# Shaping a minibinder against a Nocardiaceae carrier domain-containing protein

Target, possibly one domain of the full protein: MVRSSLERAGRLPVDPWALADDDNLFDAGLSSHASVAVLVDLEESAQVEFPDHLLRRSTFSTIATIRDALDHVAALVPASDELAKGVAR

Starting minibinder, 70 residues: NPSDFLTPQERRDVEASLRRAQQIIGRRRAALAAVARRGPTRRDNAERADLLARLAFFQDIRAGLQYLLE

The two are predicted to dock like this:
């Protein structure tokens, strides 16, 4: 999911599927605007809204930090009917 | 204007990002106002500094998105 959102909206000069989980995305070419485009894409794809305390520059530093934030938010929204119907994968 | 060639689809995407950034900024300003009313404790000052850093990131994003829409 995270790599797919980076591919759609991240406007990276490299293939997100070639990045390691710990590679710095801003060093790889993620712009500040693209960070928000990826945020919006993730929120739409996962049908969640990230809480304000997870929305900081460090959250967008790597694929791993984005995934950790997304997993944290997904654990907080157990009643997401769209995600709970067995299409969460 | 550096973005004279935005397609209607690209404009919609930029507008969605702008709305989200503005929402984030608004919530952070409200949180900062609440911290300010509580007074200057060490814990409130740390929370305020964190909120200011996160606000600055999204204010920069908003400015860039607004520039693209001019």
């Amino acid at each position: 999911m995270v790599r797919s959102s980076l591919e759609r909206a991240g406007r990276l000069p490299v293939d997100p599927w070639a990045l390691a989980d710990d590679d710095n995305l801003f060093d790889a070419g993620l712009s500040s605007h693209a960070s928000v485009a990826v945020l919006v894409d993730l929120e739409e794809s996962a049908q969640v809204e990230f809480p304000d305390h997870l929305l900081r520059r460090s959250t967008f530093s790597t694929i791993a930090t984005i995934r950790d934030a997304l997993d944290h938010v997904a654990a907080l929204v157990p009643a997401s009917d769209e995600l709970a119907k067995g299409v969460a994968r | 204007n550096p973005s004279d060639f935005l397609t209607p689809q690209e404009r919609r995407d930029v507008e969605a990002s702008l709305r989200r950034a503005q929402q984030i900024i608004g919530r952070r300003r409200a949180a900062l106002a609440a911290v300010a009313r509580r007074g200057p404790t060490r814990r409130d000052n740390a929370e305020r500094a964190d909120l200011l850093a996160r606000l600055a990131f999204f204010q920069d994003i908003r400015a860039g998105l607004q520039y693209l829409l001019e």

The site on this carrier domain-containing protein is mostly helical. It offers hydrophobic side chains such as V36, V40 and L55, polar S32 and H33, acidic E43, E49 and D52, and basic R56 and R57. The binder faces it with two helices.

Every effect described here rests on a model's assessment of a predicted interface, so both structures and outcomes are computed, not measured. Each candidate makes one edit to the running best, initially the starting design, and is compared with it.

## The end of helix 2

What does the negative charge of A63→E do?

Result: The candidate ranks about the same, and the edit is not kept. Neither alanine nor glutamate has a steady contact with the target here, so the charge appears to have no partner.

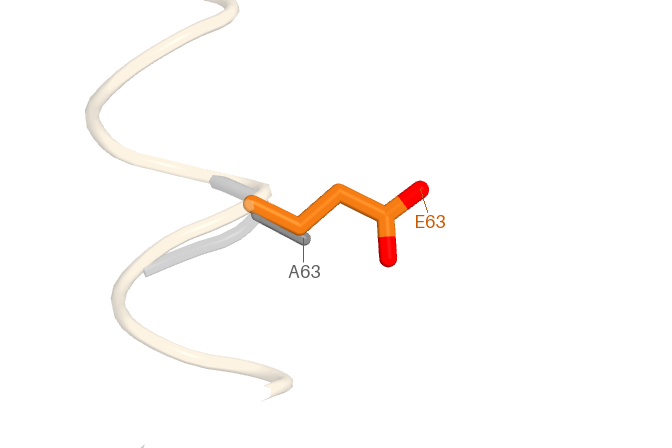
A63→E, with the old side chain gray and the new one orange; target residues, blue in the close-ups, are too distant to be drawn here. Throughout, dashed lines are the polar contacts of just the one model drawn; some don't hold up in repeat predictions, and the text doesn't count them.

How does G64→N, which gives the next position an amide side chain, fare?

Result: The edit is predicted to be harmless, but is not adopted. Glycine has no steady contact, and asparagine only grazes target H33. Elsewhere, binder R20 trades packing against target E43 for packing against V36.

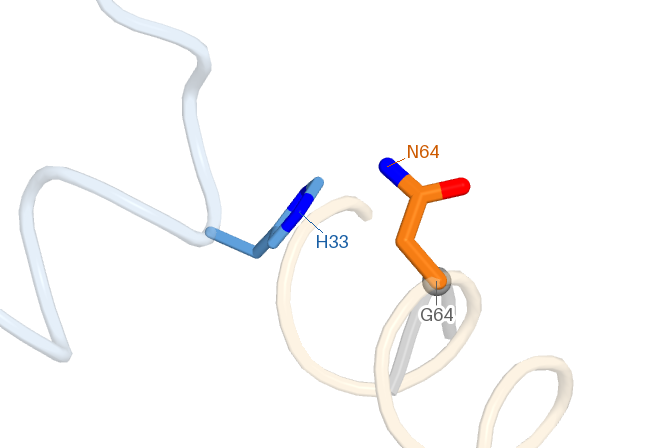
G64→N beside target H33.

What about the small hydroxyl of G64→S?

Result: The ranking hardly moves, and glycine stays. Serine likewise finds no lasting partner. Binder R20 stops packing against target E43, apparently at little cost.

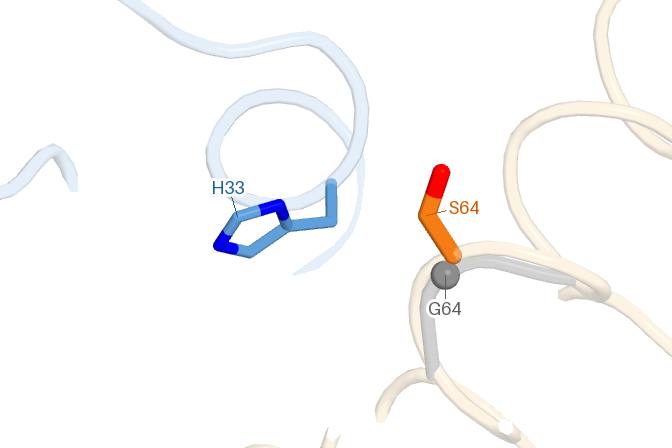
G64→S, shown with target H33.

## Helix 1 and the acidic patch

What happens when R20→Q replaces a charged side chain with a neutral, polar one?

Result: This candidate ranks worse and is set aside. Binder R20 lies against target V40 and E43, forms salt bridges with E43 and E49, and hydrogen-bonds to the backbone of F50. With glutamine the model cannot place the binder reliably, which suggests that arginine's charge, reach or both matter.

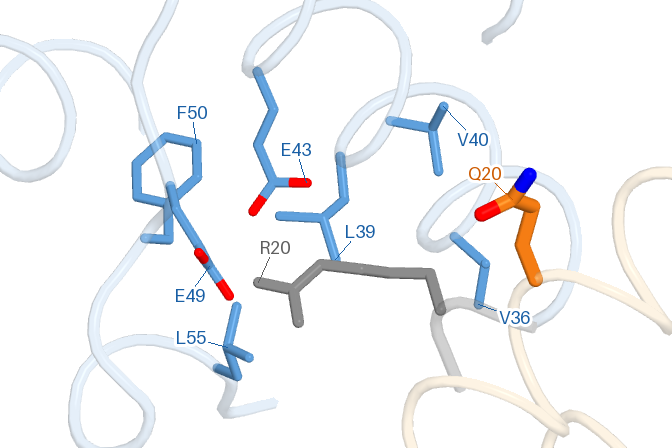
R20→Q among target V40, E43, E49 and F50.

How does a hydrophobic side chain, R20→V, compare?

Result: By the model, the candidate is less likely to bind, so R20 stays. Valine might in principle suit target V40, but it is short and cannot form arginine's salt bridges. The binder's placement is again too uncertain to describe new contacts.

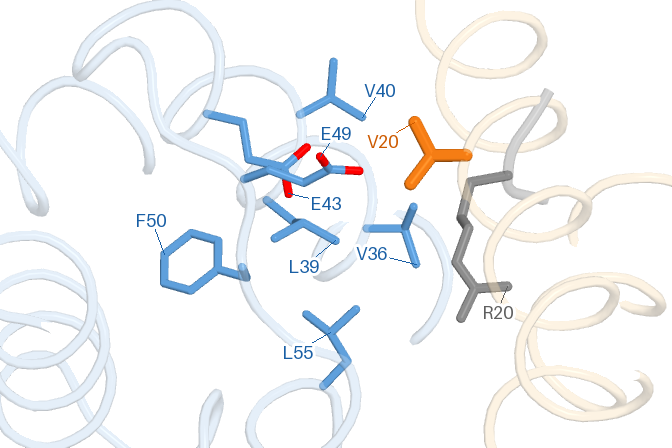
R20→V with target V36, V40, E43 and E49.

## Helix 2 against target S32, H33 and V36

What does the aromatic ring of I61→Y do?

Result: The edit is predicted to be harmful and is dropped. Binder I61 rests on target S32 and V36, whereas the tyrosine candidate has no dependable bound arrangement. The ring may be too bulky for the space between the helices.

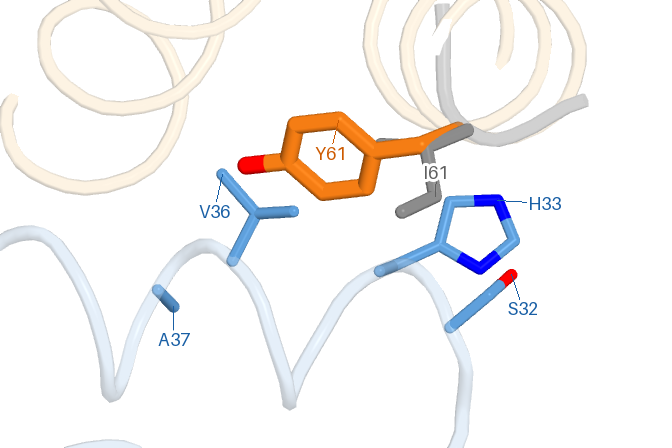
I61→Y facing target S32, H33, V36 and A37.

What does the single methyl group of I61→A do?

Result: The candidate ranks far better and becomes the running best. Alanine sits against target S32 and H33, and its backbone hydrogen-bonds to S32. Binder F57 gains packing with target F26 and S35, and binder D60 gains a hydrogen bond to target S32. The smaller side chain probably lets helix 2 settle closer, outweighing binder R20's loss of packing with target E43 and of its salt bridge to E49.

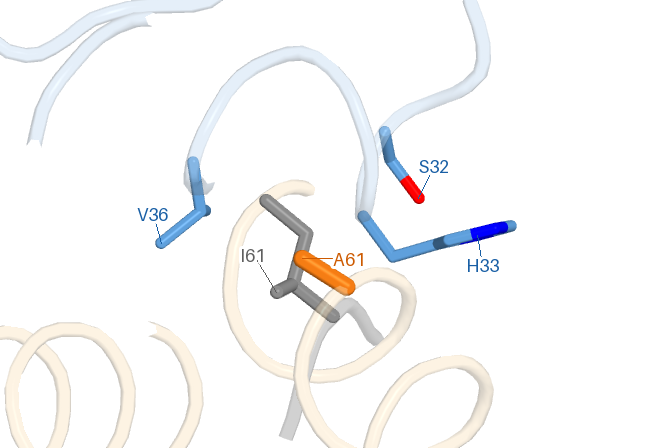
I61→A facing target S32, H33 and V36.

How does L65→V, one helical turn along, affect the design?

Result: The modelled interface deteriorates, and leucine is retained. Binder L65 covers target H33 and V36, but valine reaches only H33, and binder A61 loses its own packing with that histidine. Valine seems too short to span this surface.

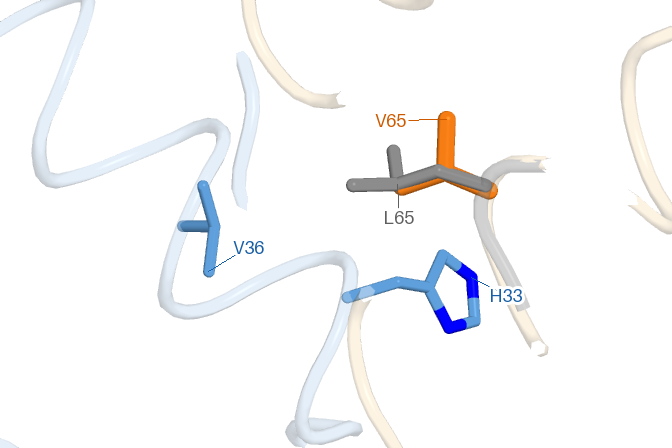
L65→V with target H33 and V36.

## Helix 1 beside target D52 and L55

What follows when R28→I exchanges a charge for a branched hydrocarbon?

Result: The modelled interface improves greatly, and the edit joins A61 in the running best. Binder R28 lies against target D52, forms a salt bridge with it, and hydrogen-bonds to the backbones of D52 and L55. Isoleucine has no steady contact at all. Binder R54 gains a hydrogen bond to the target's L55 backbone, while binder R20 loses its bond to target F50. Removing R28 may free the L55 backbone for R54, but the contacts do not readily explain so large a gain.

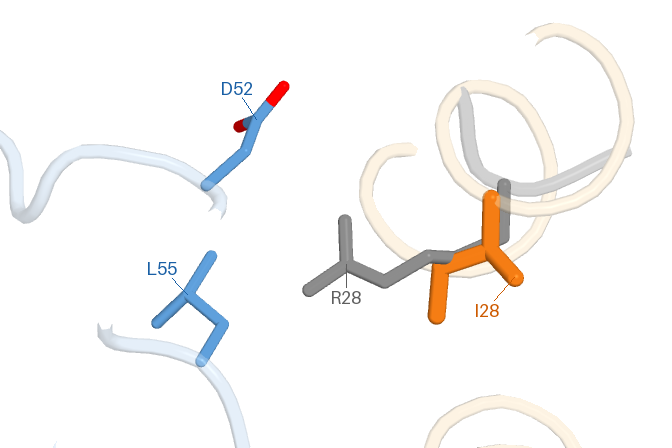
R28→I near target D52 and L55.

## Along helix 2

Does a larger hydrophobic side chain, G64→L, make a difference?

Result: The candidate ranks about level with the running best and is not kept. Leucine leans on target H33, which glycine now just brushes, but packing is lost between binder D60 and target S32 and between binder L65 and target V36. These changes may cancel out.

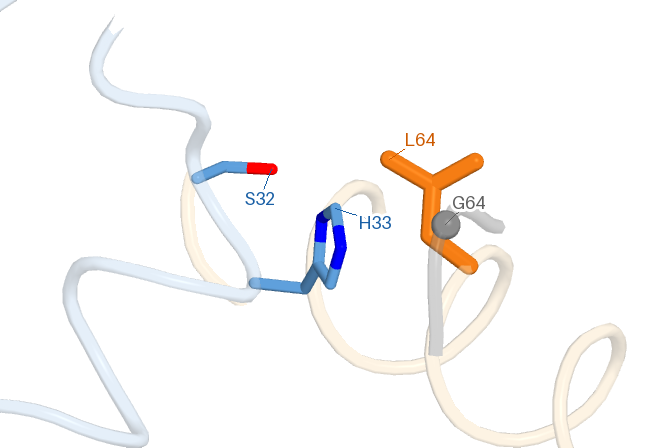
G64→L beside target S32 and H33.

What happens when F57→E puts an acid near target R57?

Result: The model rates this candidate less likely to bind, and phenylalanine stays. Its ring nestles among target F26, S32, S35, R57 and F60. Glutamate keeps only R57, lying against it and hydrogen-bonding to its backbone. Binder R54 also loses its bond to target L55, and binder D60 its packing with target S32. This partly aromatic surface appears to prefer a broad ring to a charge.

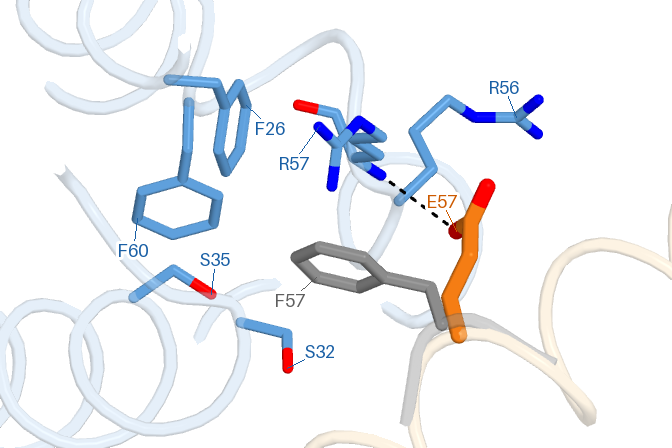
F57→E among target F26, S32, S35, R57 and F60.

How does R54→H fare beside the positive charge of target R56?

Result: It ranks worse, so arginine remains. Histidine still touches target R56 and avoids the close pairing of like charges, but lacks arginine's hydrogen bonds to the target backbone at D52 and L55. The salt bridge from binder D50 to target R56 also disappears. These losses seem to outweigh a restored bond from binder R20 to target F50 and new packing of binder R27 against target D52.

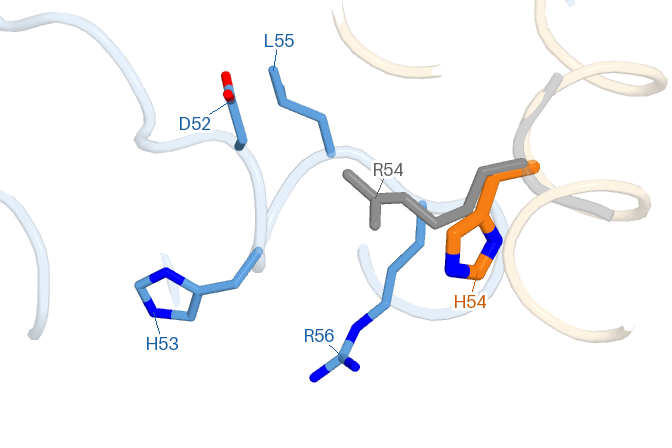
R54→H with target D52, H53, L55 and R56.

What is the effect of placing proline in the helix with D60→P?

Result: The edit is predicted to be harmless, though it is not carried forward. Aspartate rests against target S32 and hydrogen-bonds to it, while proline only skims it. Binder R20 regains its bond to the target's F50 backbone, which may compensate. Proline often strains helices, but no net penalty shows here.

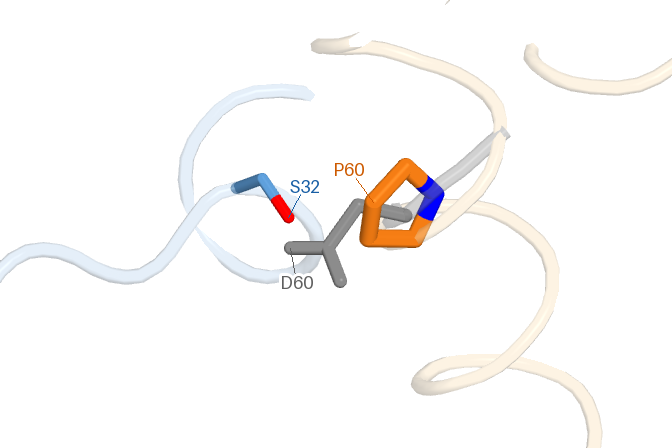
D60→P beside target S32.

Does D44→T, removing a charge earlier in helix 2, matter?

Result: The edit is predicted to be helpful, and T44 enters the running best alongside I28 and A61. Neither aspartate nor threonine has a steady contact with the target, so the contacts leave this gain unexplained.

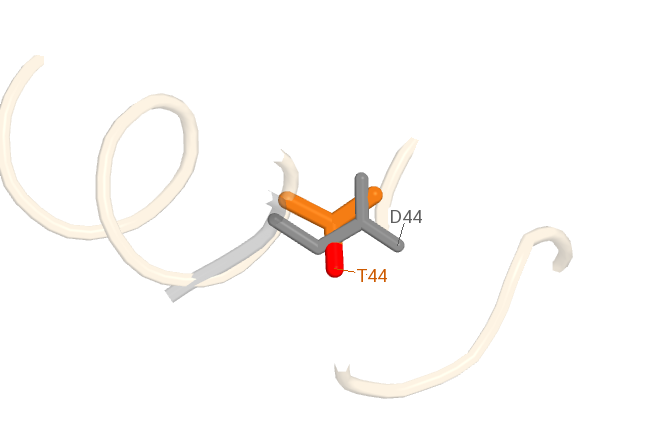
D44→T, with no target residue near enough to be drawn.

What does an aromatic ring do in L65→F?

Result: The ranking is essentially unchanged, and L65 stays. Phenylalanine preserves leucine's contacts with target H33 and V36 and adds A37. Taken with the valine candidate, this suggests that reaching both H33 and V36 matters, while further coverage adds little.

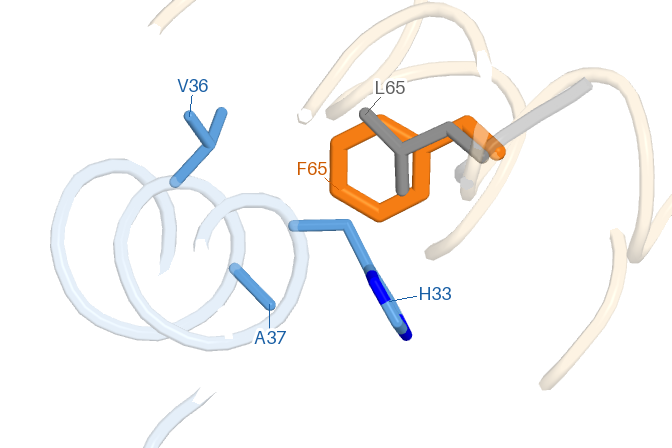
L65→F against target H33, V36 and A37.

## Both helices around target V36

How does lengthening a polar side chain on helix 1 with S17→Q turn out?

Result: The edit is predicted to be neutral and is left out. Serine makes only glancing contact with target V36, A37 and V40, whereas glutamine settles against A37 and V40. That closer fit brings no evident benefit.

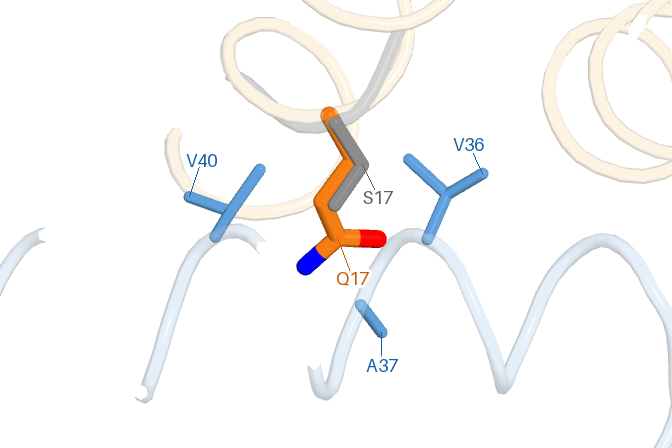
S17→Q near target V36, A37 and V40.

What happens when A61→E brings a carboxylate to this face of helix 2?

Result: The modelled interface deteriorates, so alanine is retained. Glutamate lies against target H33, S35 and V36, hydrogen-bonding to S35 and to the backbones of S35 and V36, and some new packing appears elsewhere. However, target S32 loses its contacts with binder position 61, its packing with binder F57 and its hydrogen bond with binder D60. As with isoleucine and tyrosine, size is a plausible problem, and burying a charge may add to the cost.

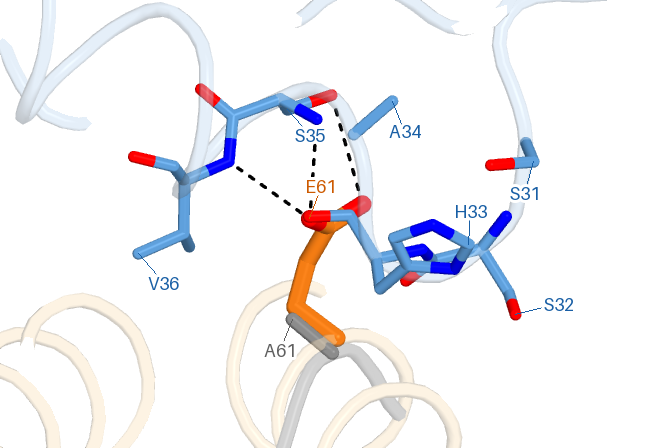
A61→E with target S32, H33, S35 and V36.

How does A21→Y, adding a ring on helix 1, fare?

Result: The candidate ranks far worse and is discarded. Alanine lightly touches target V36, while tyrosine presses against it and hydrogen-bonds to the backbone of H33. Binder R20 gains packing and a salt bridge with target E49, but binder R54 loses its bond to the target's L55 backbone. The ring may shift the binder, although the contacts alone do not account for so large a drop.

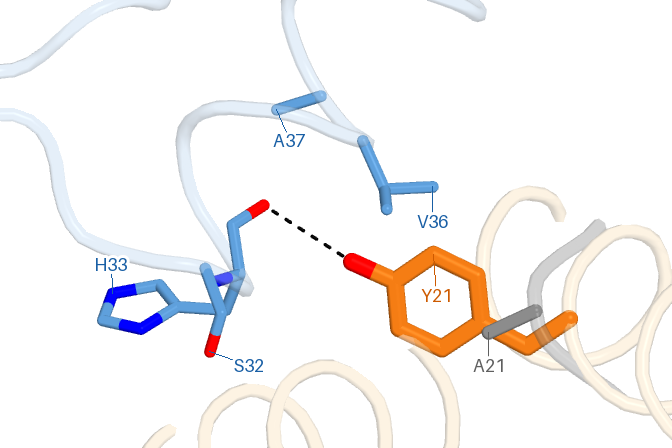
A21→Y facing target S32, H33, V36 and A37.

## The whole interface

The overall best carries R28→I, D44→T and I61→A. It ranks far better than the start, and its interface is predicted with confidence.

Its sequence: NPSDFLTPQERRDVEASLRRAQQIIGRIRAALAAVARRGPTRRTNAERADLLARLAFFQDARAGLQYLLE

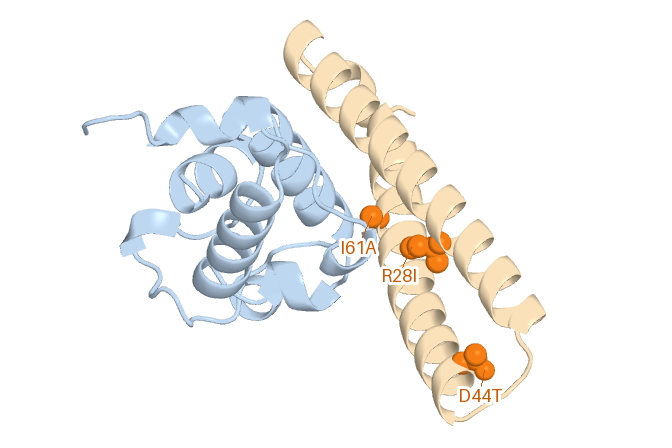
The final complex, with the target pale blue, the binder pale orange and the side chains that differ from the start as orange spheres.

The predictions favor a binder whose helix 2 fits closely against target S32 and H33, with a small alanine at position 61. Around it, they favor an aromatic F57 reaching target F26 and F60, and a hydrophobic side chain at binder position 65, leucine or phenylalanine, long enough to span target H33 and V36. Long, positive side chains are preferred at binder positions 20 and 54, where arginines engage target E43 and the backbone of D52 and L55, respectively.

Binder I24 and F58 add hydrophobic packing, and R27 and D50 add salt bridges, though no candidate tests them. Isoleucine is favored over arginine at binder position 28, and threonine over aspartate at 44, without steady contacts of their own. Binder positions 17, 60, 63 and 64 tolerate the edits tried.

In the binder, the predictions argue against larger side chains at 61, tyrosine at 21, valine at 65, glutamate at 57, and giving up R20 or R54, even when the replacement brings new contacts.